Interviewer: What chemical problem does this site pose?

Designer: The target, a PadR N-terminal domain protein from a Candidatus Bathyarchaeota archaeon, presents helices bearing aromatic and aliphatic side chains beside a polar loop. A binder has to cover the greasy surface while giving partners to nearby hydroxyls, charges and backbone groups. All structures and changes in binding here are computed, not measured.

Interviewer: The target sequence is: MKIDRNSNLRVRVIKTFTDILVIKYLKNKPSSSGYQILRYLNETLSIPFSPGTIYNEVYTLERKGFIKSSGNQDCRYYSLTVQGEELLNETVGKKKEIQDIVAEILSK

The starting minibinder, 66 residues long, is: GISPEEKARLLAETREAHLAYARGEVKTEAQFNRVWSLRGQYDDILDDATDDEKRELAAAMAPWYQ

The two are predicted to dock like this:
Amino acid sequence: MKIDRNSNLRVRVIKTFTDILVIKYLKNKPSSSGYQILRYLNETLSIPFSPGTIYNEVYTLERKGFIKSSGNQDCRYYSLTVQGEELLNETVGKKKEIQDIVAEILSK
Amino acid sequence: GISPEEKARLLAETREAHLAYARGEVKTEAQFNRVWSLRGQYDDILDDATDDEKRELAAAMAPWYQ
């Protein structure tokens, strides 16, 4: 199989925003399990995350207060907090700043 | 608090669940959710785990990150 440089670059860029992708997903799909989050990233977005990587991201988001968990011994479910929604809105509001940073990185 | 006996069961069950994942024995969403939930329950009590217990779990979880 040939290595696709554009696919590799896409994955690298998207992975920079894993926290925001998890938060965006949970805004649309509250009370979701780790399985559902991982499936969304791996299958819908075609981003090859391991379970452990997404677990660590979700764990970090919860400890920072951006998401919260519930559930039982058999399944843990996650939902967005007010702080998580605020983080999403703030990040989206920085779209131009983020675009300018990428343009600087790519400048000759 | 969690009793020492409950901690030992949780640690052992969490380790065995991740080993089952490594062996390809986790086939269903329900089984996956169980592995994930056990890891979460372990992390809720992480300060109570010894360094040896943490090391053994880390070794079992390596395939989880692949």
């Amino acid at each position: 199989m040939k290595i696709d440089r554009n696919s590799n670059l896409r994955v690298r860029v998207i992975k920079t925003f894993t926290d925001i992708l998890v938060i965006k997903y949970l805004k649309n799909k509250p009370s979701s399990s780790g399985y559902q989050i991982l499936r969304y990233l791996n299958e819908t977005l075609s981003i090859p995350f391991s379970p452990g990587t997404i677990y660590n991201e979700v764990y970090t988001l919860e400890r920072k207060g951006f998401i919260k968990s519930s559930g039982n011994q058999d399944c843990r479910y996650y939902s967005l907090t007010v702080q998580g929604e605020e983080l999403l809105n703030e990040t989206v509001g920085k779209k131009k700043e983020i675009q300018d940073i990428v343009a600087e990185i790519l400048s000759k | 608090g969690i009793s020492p006996e409950e901690k030992a069961r949780l640690l052992a069950e969490t380790r065995e669940a991740h080993l089952a994942y490594a062996r390809g024995e986790v086939k269903t969403e329900a089984q996956f959710n169980r592995v994930w939930s056990l890891r979460g329950q372990y992390d809720d009590i992480l300060d109570d785990a010894t360094d040896d217990e943490k090391r053994e779990l880390a070794a079992a979880m390596a395939p989880w990150y692949q």

How do they meet?

Designer: The binder's second helix runs across target Tyr35, Tyr55 and Tyr59 and along the loop from Asn72 to Cys75. Its first and third helices reach the target around Pro51. Each mutant is compared with the baseline, the best design up to that point.

Interviewer: What does R39F do, in the binder's second helix?

Designer: Predicted binding is reduced. Arg39 lies against target Tyr55 and hydrogen-bonds to it through the backbone. Phenylalanine keeps the touch but not the bond, and binder Ser37 loses much of its hold on the target loop. A rigid ring may disturb how the helix sits.

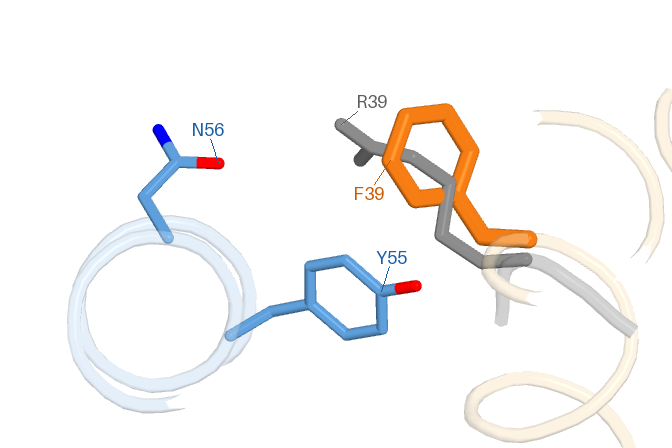
R39F near target Tyr55 and Asn56, with the old side chain gray, the new one orange and target residues blue. Throughout, dashed lines are the polar contacts of just the one model drawn; the description keeps to bonds found in a majority of the models.

Interviewer: And D43K/Y65T, in the second and third helices?

Designer: That mutant is predicted to bind far worse. Lys43 still touches target Tyr59 but gives up the aspartate's hydrogen bond to Tyr55. Thr65 keeps a backbone bond to target Ser50 while losing Gly52 and Asn56. Binder Asp44 also loses its salt bridge to target Arg76. The two edits' effects cannot be separated.

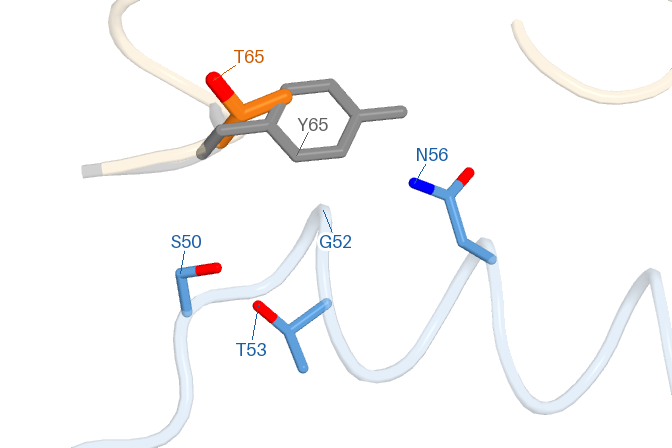
The Y65T edit, with target Ser50, Gly52, Thr53 and Asn56.

Interviewer: How does R34Y/D43L fare?

Designer: Predicted affinity decreases. Binder Arg34 forms a salt bridge with target Asp74 and a hydrogen bond to the Gln73 backbone, and tyrosine makes neither. Leu43 rests against target Tyr55 and Tyr59 but has no side-chain oxygen to accept a hydrogen bond. Either polar loss could matter.

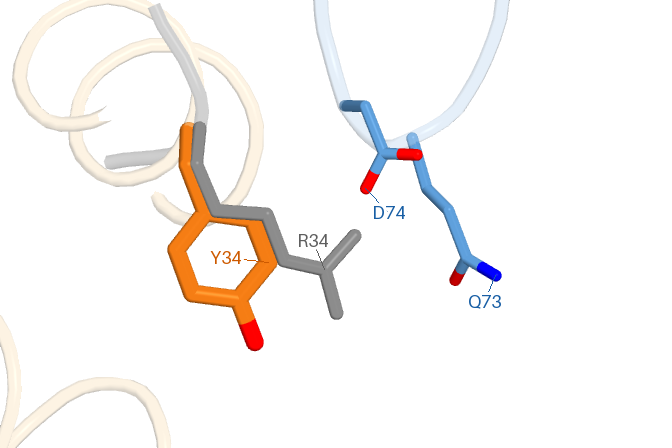
The R34Y edit, with target Gln73 and Asp74.

Interviewer: What about W36F, in the middle of the second helix?

Designer: It is predicted to be strongly deleterious. Trp36 nestles among target Gly34, Ile54, Tyr55, Val58 and Tyr78, and hydrogen-bonds to Tyr78. The smaller phenyl ring lacks the indole NH and no longer reaches Val58 or Tyr78, which suggests that the pocket needs more than aromatic character.

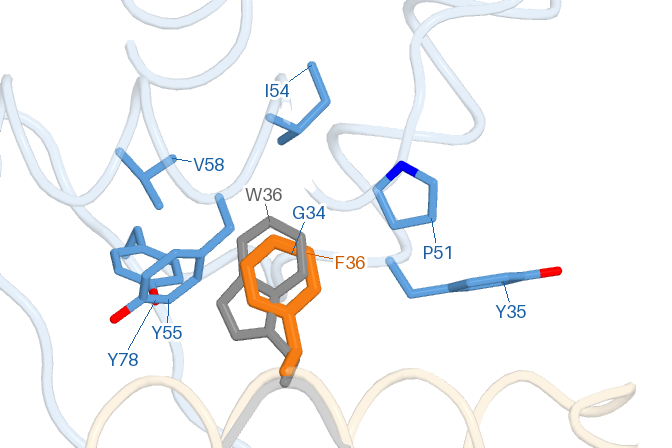
W36F among target Gly34, Ile54, Tyr55, Val58 and Tyr78.

Interviewer: What happens with R39K?

Designer: Predicted binding is improved, and this becomes the baseline. Lysine keeps the positive charge and flexible chain of arginine, along with the same contact and backbone bond to target Tyr55. The contacts do not explain the gain.

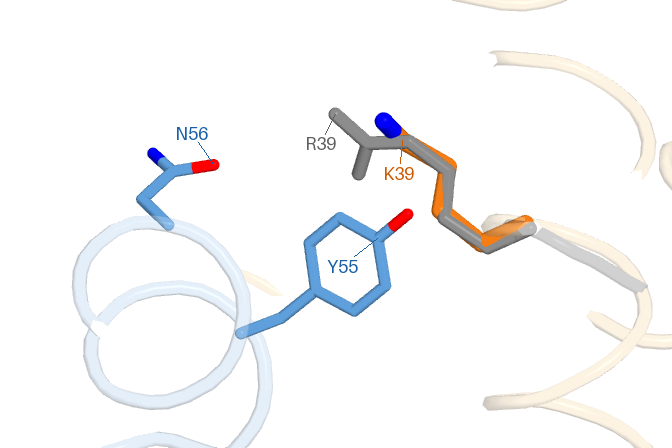
R39K beside target Tyr55 and Asn56.

Interviewer: And W36F with Lys39 in place?

Designer: Predicted affinity again decreases sharply. This time the ring touches target Gly34, Tyr35, Pro51 and Tyr55, leaving Ile54, Val58 and Tyr78. Binder Phe32 also loses target Leu38 and Pro51. In both backgrounds, phenylalanine seems unable to fill the space that tryptophan occupies.

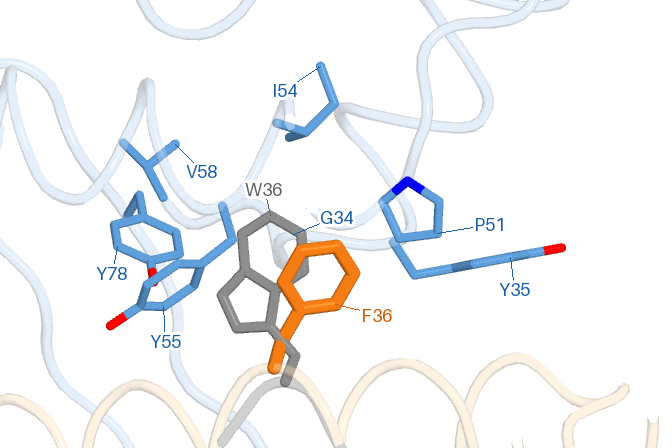
W36F with target Gly34, Tyr35, Pro51, Ile54, Tyr55, Val58 and Tyr78.

Interviewer: What does Y65N do, near the binder's C-terminus?

Designer: Predicted binding is essentially unchanged, so Tyr65 stays. Asparagine gives up the contacts with target Gly52 and Asn56, including the hydrogen bond to Asn56, but retains the backbone bond to Ser50. The tyrosine side chain appears dispensable.

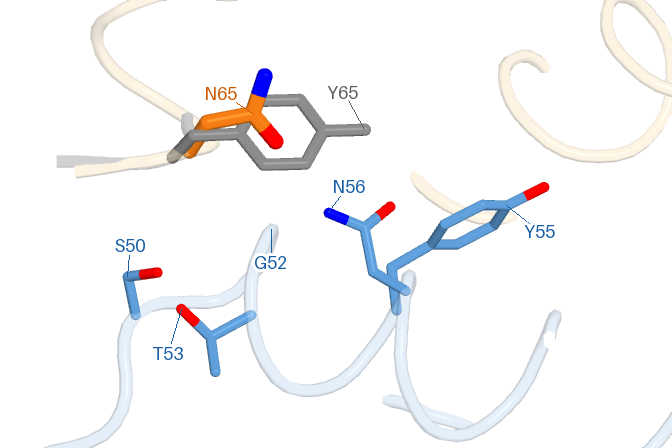
Y65N near target Ser50, Gly52 and Asn56.

Interviewer: And Y65L?

Designer: This one is inferior by the score. Leucine touches only target Gly52, and the backbone bond to Ser50 disappears. Farther away, binder Gln41 loses its bond to the target Gln73 backbone. Since asparagine also loses Asn56 without penalty, these backbone bonds are the likelier explanation.

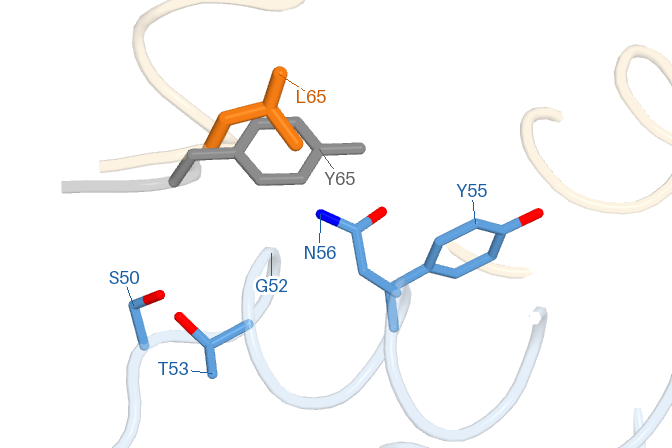
Y65L near target Ser50, Gly52 and Asn56.

Interviewer: What about the neighboring edit, W64F?

Designer: It is predicted to be neutral, and the baseline keeps Trp64. Phenylalanine preserves the contacts with target Pro51 and Gly52 and the backbone bond to Gly52, and it also touches Tyr55. A smaller aromatic ring apparently suffices here, unlike at position 36.

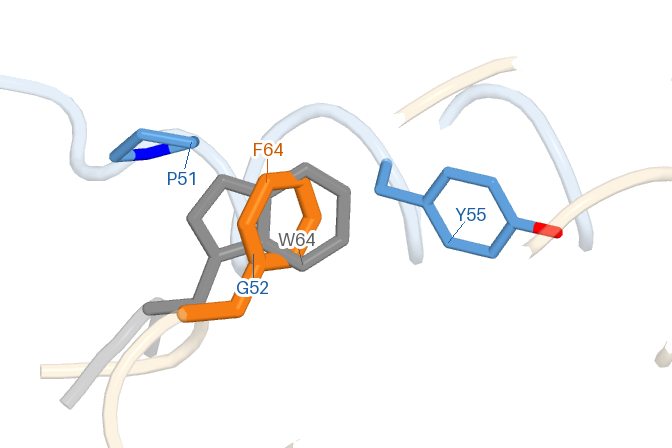
W64F beside target Pro51, Gly52 and Tyr55.

Interviewer: How does W36L/G40D turn out?

Designer: Predicted binding is greatly reduced. Of the tryptophan's partners, Leu36 keeps only target Tyr55. Gly40 has a backbone bond to that tyrosine, whereas Asp40 finds no lasting partner, and the whole binder shifts on the target. An underfilled pocket is plausible, as is crowding where glycine allows a close approach, but the pair does not tell them apart.

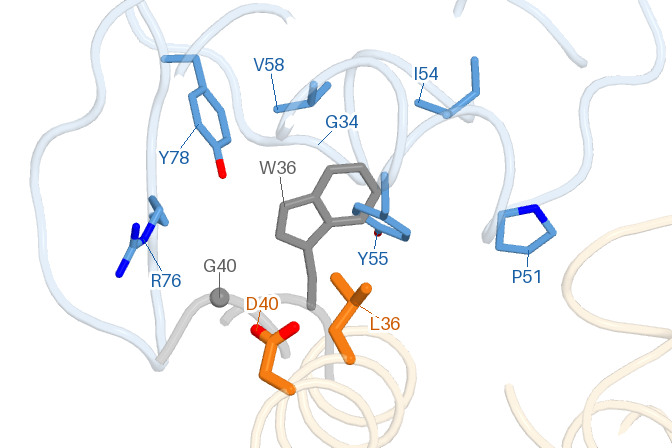
W36L/G40D with target Ile54, Tyr55, Val58, Arg76 and Tyr78.

Interviewer: What about S37D/Y65Q?

Designer: The mutant is predicted to bind worse. Ser37 hydrogen-bonds to the backbone of target Asn72 and Gln73 and tucks against Asp74 and Cys75. Aspartate trades all that for a salt bridge to target Arg76, while Gln65 keeps only the backbone bond to Ser50. Binder Arg34, Lys39 and Gln41 lose hydrogen bonds too. A carboxylate cannot donate hydrogen bonds as a hydroxyl can, which may loosen the fit to the loop, though neither edit is isolated.

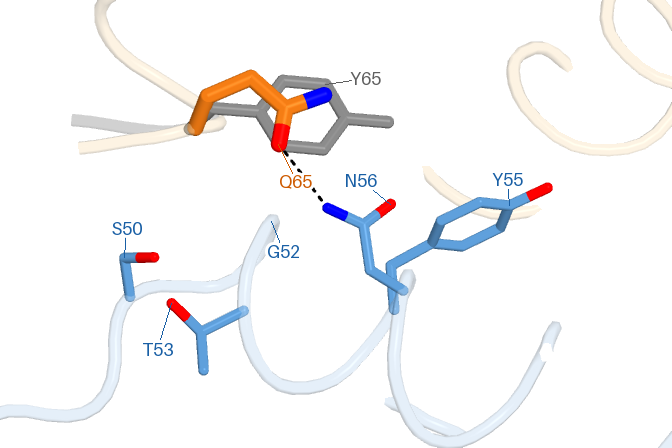
The Y65Q edit, with target Ser50, Gly52 and Asn56.

Interviewer: What does Y21G do, in the first helix?

Designer: Predicted affinity decreases substantially. Tyr21 leans on target Pro51, and glycine has no side chain to do so. Binder Tyr65 also loses its backbone bond to target Ser50. Aromatic rings stack well on proline, and glycine tends to weaken helices, so both the interface and the binder's fold may suffer.

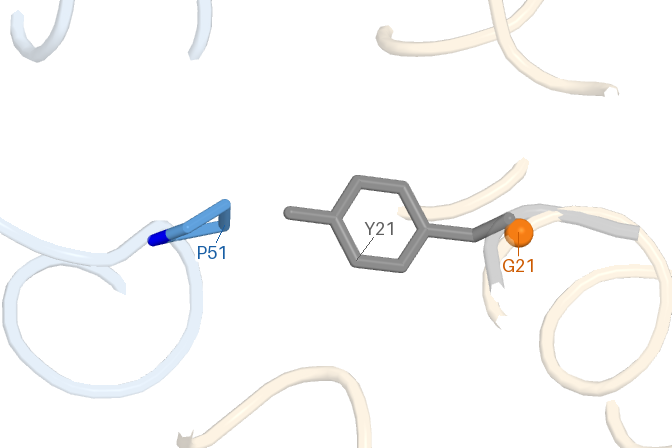
Y21G next to target Pro51.

Interviewer: And D43E?

Designer: It is predicted to be deleterious. Glutamate retains the hydrogen bond to target Tyr55 and lies against both Tyr55 and Tyr59, but binder Lys39 loses its backbone bond to Tyr55. The extra methylene may alter the local geometry, although the contacts offer only a thin explanation.

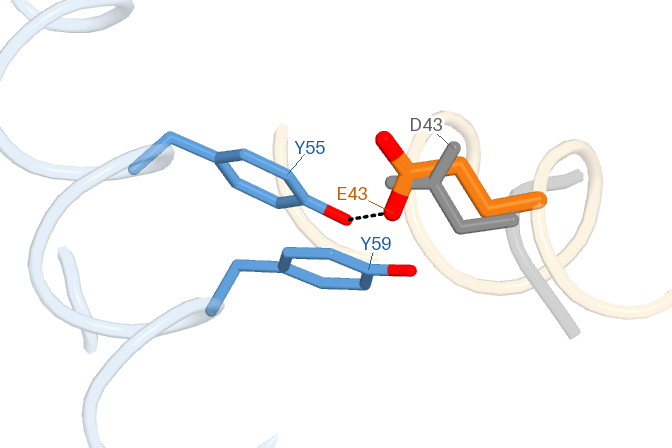
D43E beside target Tyr55 and Tyr59.

Interviewer: What about D43S?

Designer: Predicted binding is reduced. Serine makes no persistent contact with the target, so the bond to Tyr55 and the touch on Tyr59 both go. Binder Ser37 and Gln41 also lose their bonds to the target Gln73 backbone. Taken with glutamate, this suggests that both the carboxylate and its reach matter.

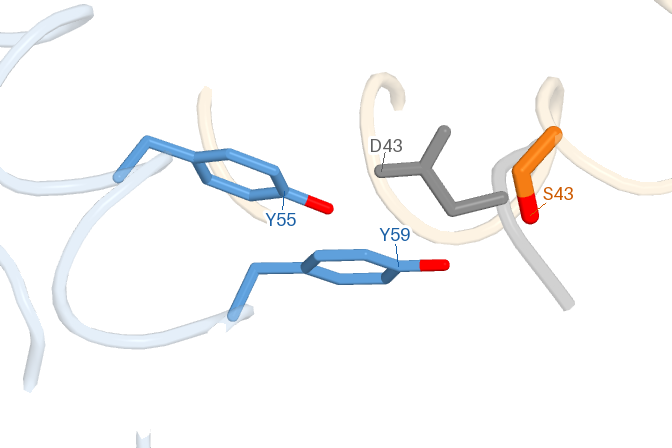
D43S beside target Tyr55 and Tyr59.

Interviewer: How does H18F/Y65F fare, in the first and third helices?

Designer: It is predicted to bind better, and both edits enter the baseline. Phe65 keeps the contacts with target Gly52 and Asn56 and the backbone bond to Ser50, dropping only the hydrogen bond to Asn56. Neither histidine nor phenylalanine at position 18 engages the target steadily. An effect within the binder is possible, but no new contact accounts for the gain, and neither edit can take the credit alone.

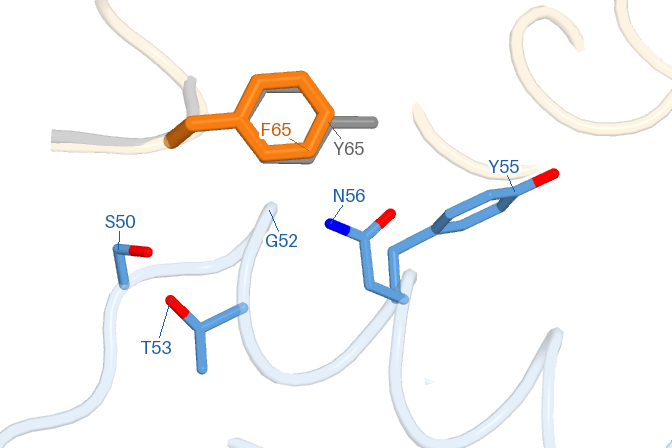
The Y65F edit, with target Ser50, Gly52 and Asn56.

Interviewer: And W36H?

Designer: That mutant is far inferior by the score. Histidine touches only target Tyr55, and binder Arg34 loses its hold on target Gln73 and Asp74. Imidazole offers an NH but makes no bond to Tyr78 here. Like phenylalanine and leucine, it is probably too small for the pocket.

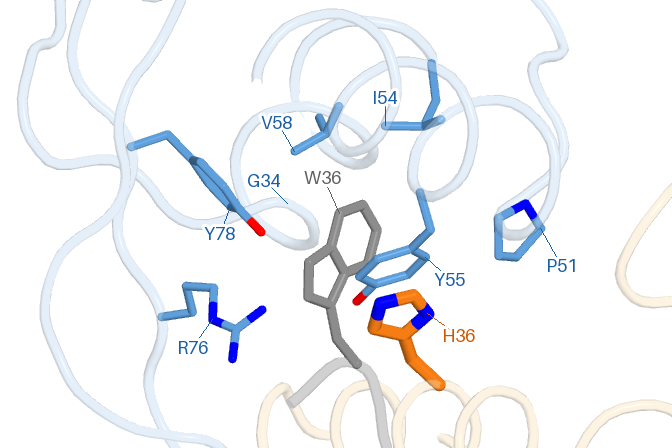
W36H among target Ile54, Tyr55, Val58 and Tyr78.

Interviewer: Which design is best overall?

Designer: The one carrying H18F/R39K/Y65F, which has a confidently modelled interface and is predicted to bind better than the start.

Its sequence is: GISPEEKARLLAETREAFLAYARGEVKTEAQFNRVWSLKGQYDDILDDATDDEKRELAAAMAPWFQ

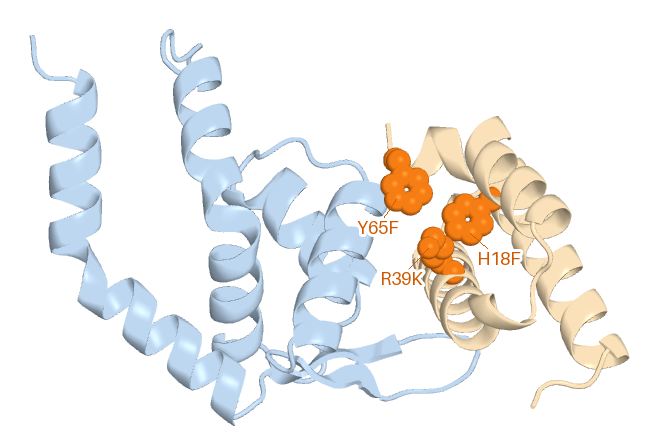
The final complex, with the target pale blue, the binder pale orange and the side chains that differ from the start as orange spheres.

Interviewer: So what does this target want from a binder?

Designer: The predictions most clearly favor tryptophan at binder position 36, filling the pocket by target Ile54, Tyr55 and Val58 and bonding to Tyr78. They also favor keeping Tyr21 against target Pro51, aspartate at 43 to meet target Tyr55, and lysine at 39 over arginine or phenylalanine.

Binder Arg34 and Ser37 supply hydrogen-bond donors to the target loop, and Gly40 sits close to target Tyr55. The case for these is less direct, since each changes only in a paired edit. Binder Phe32 and Asp44 contribute hydrophobic contact and a salt bridge in the models, but are untested.

The C-terminal end is more forgiving. Position 64 accepts tryptophan or phenylalanine, and 65 accepts tyrosine, asparagine or, alongside Phe18, phenylalanine, all with the backbone bond to target Ser50 intact. The predictions argue against a smaller residue at 36, glycine at 21, a longer or shorter side chain at 43, and leucine at 65.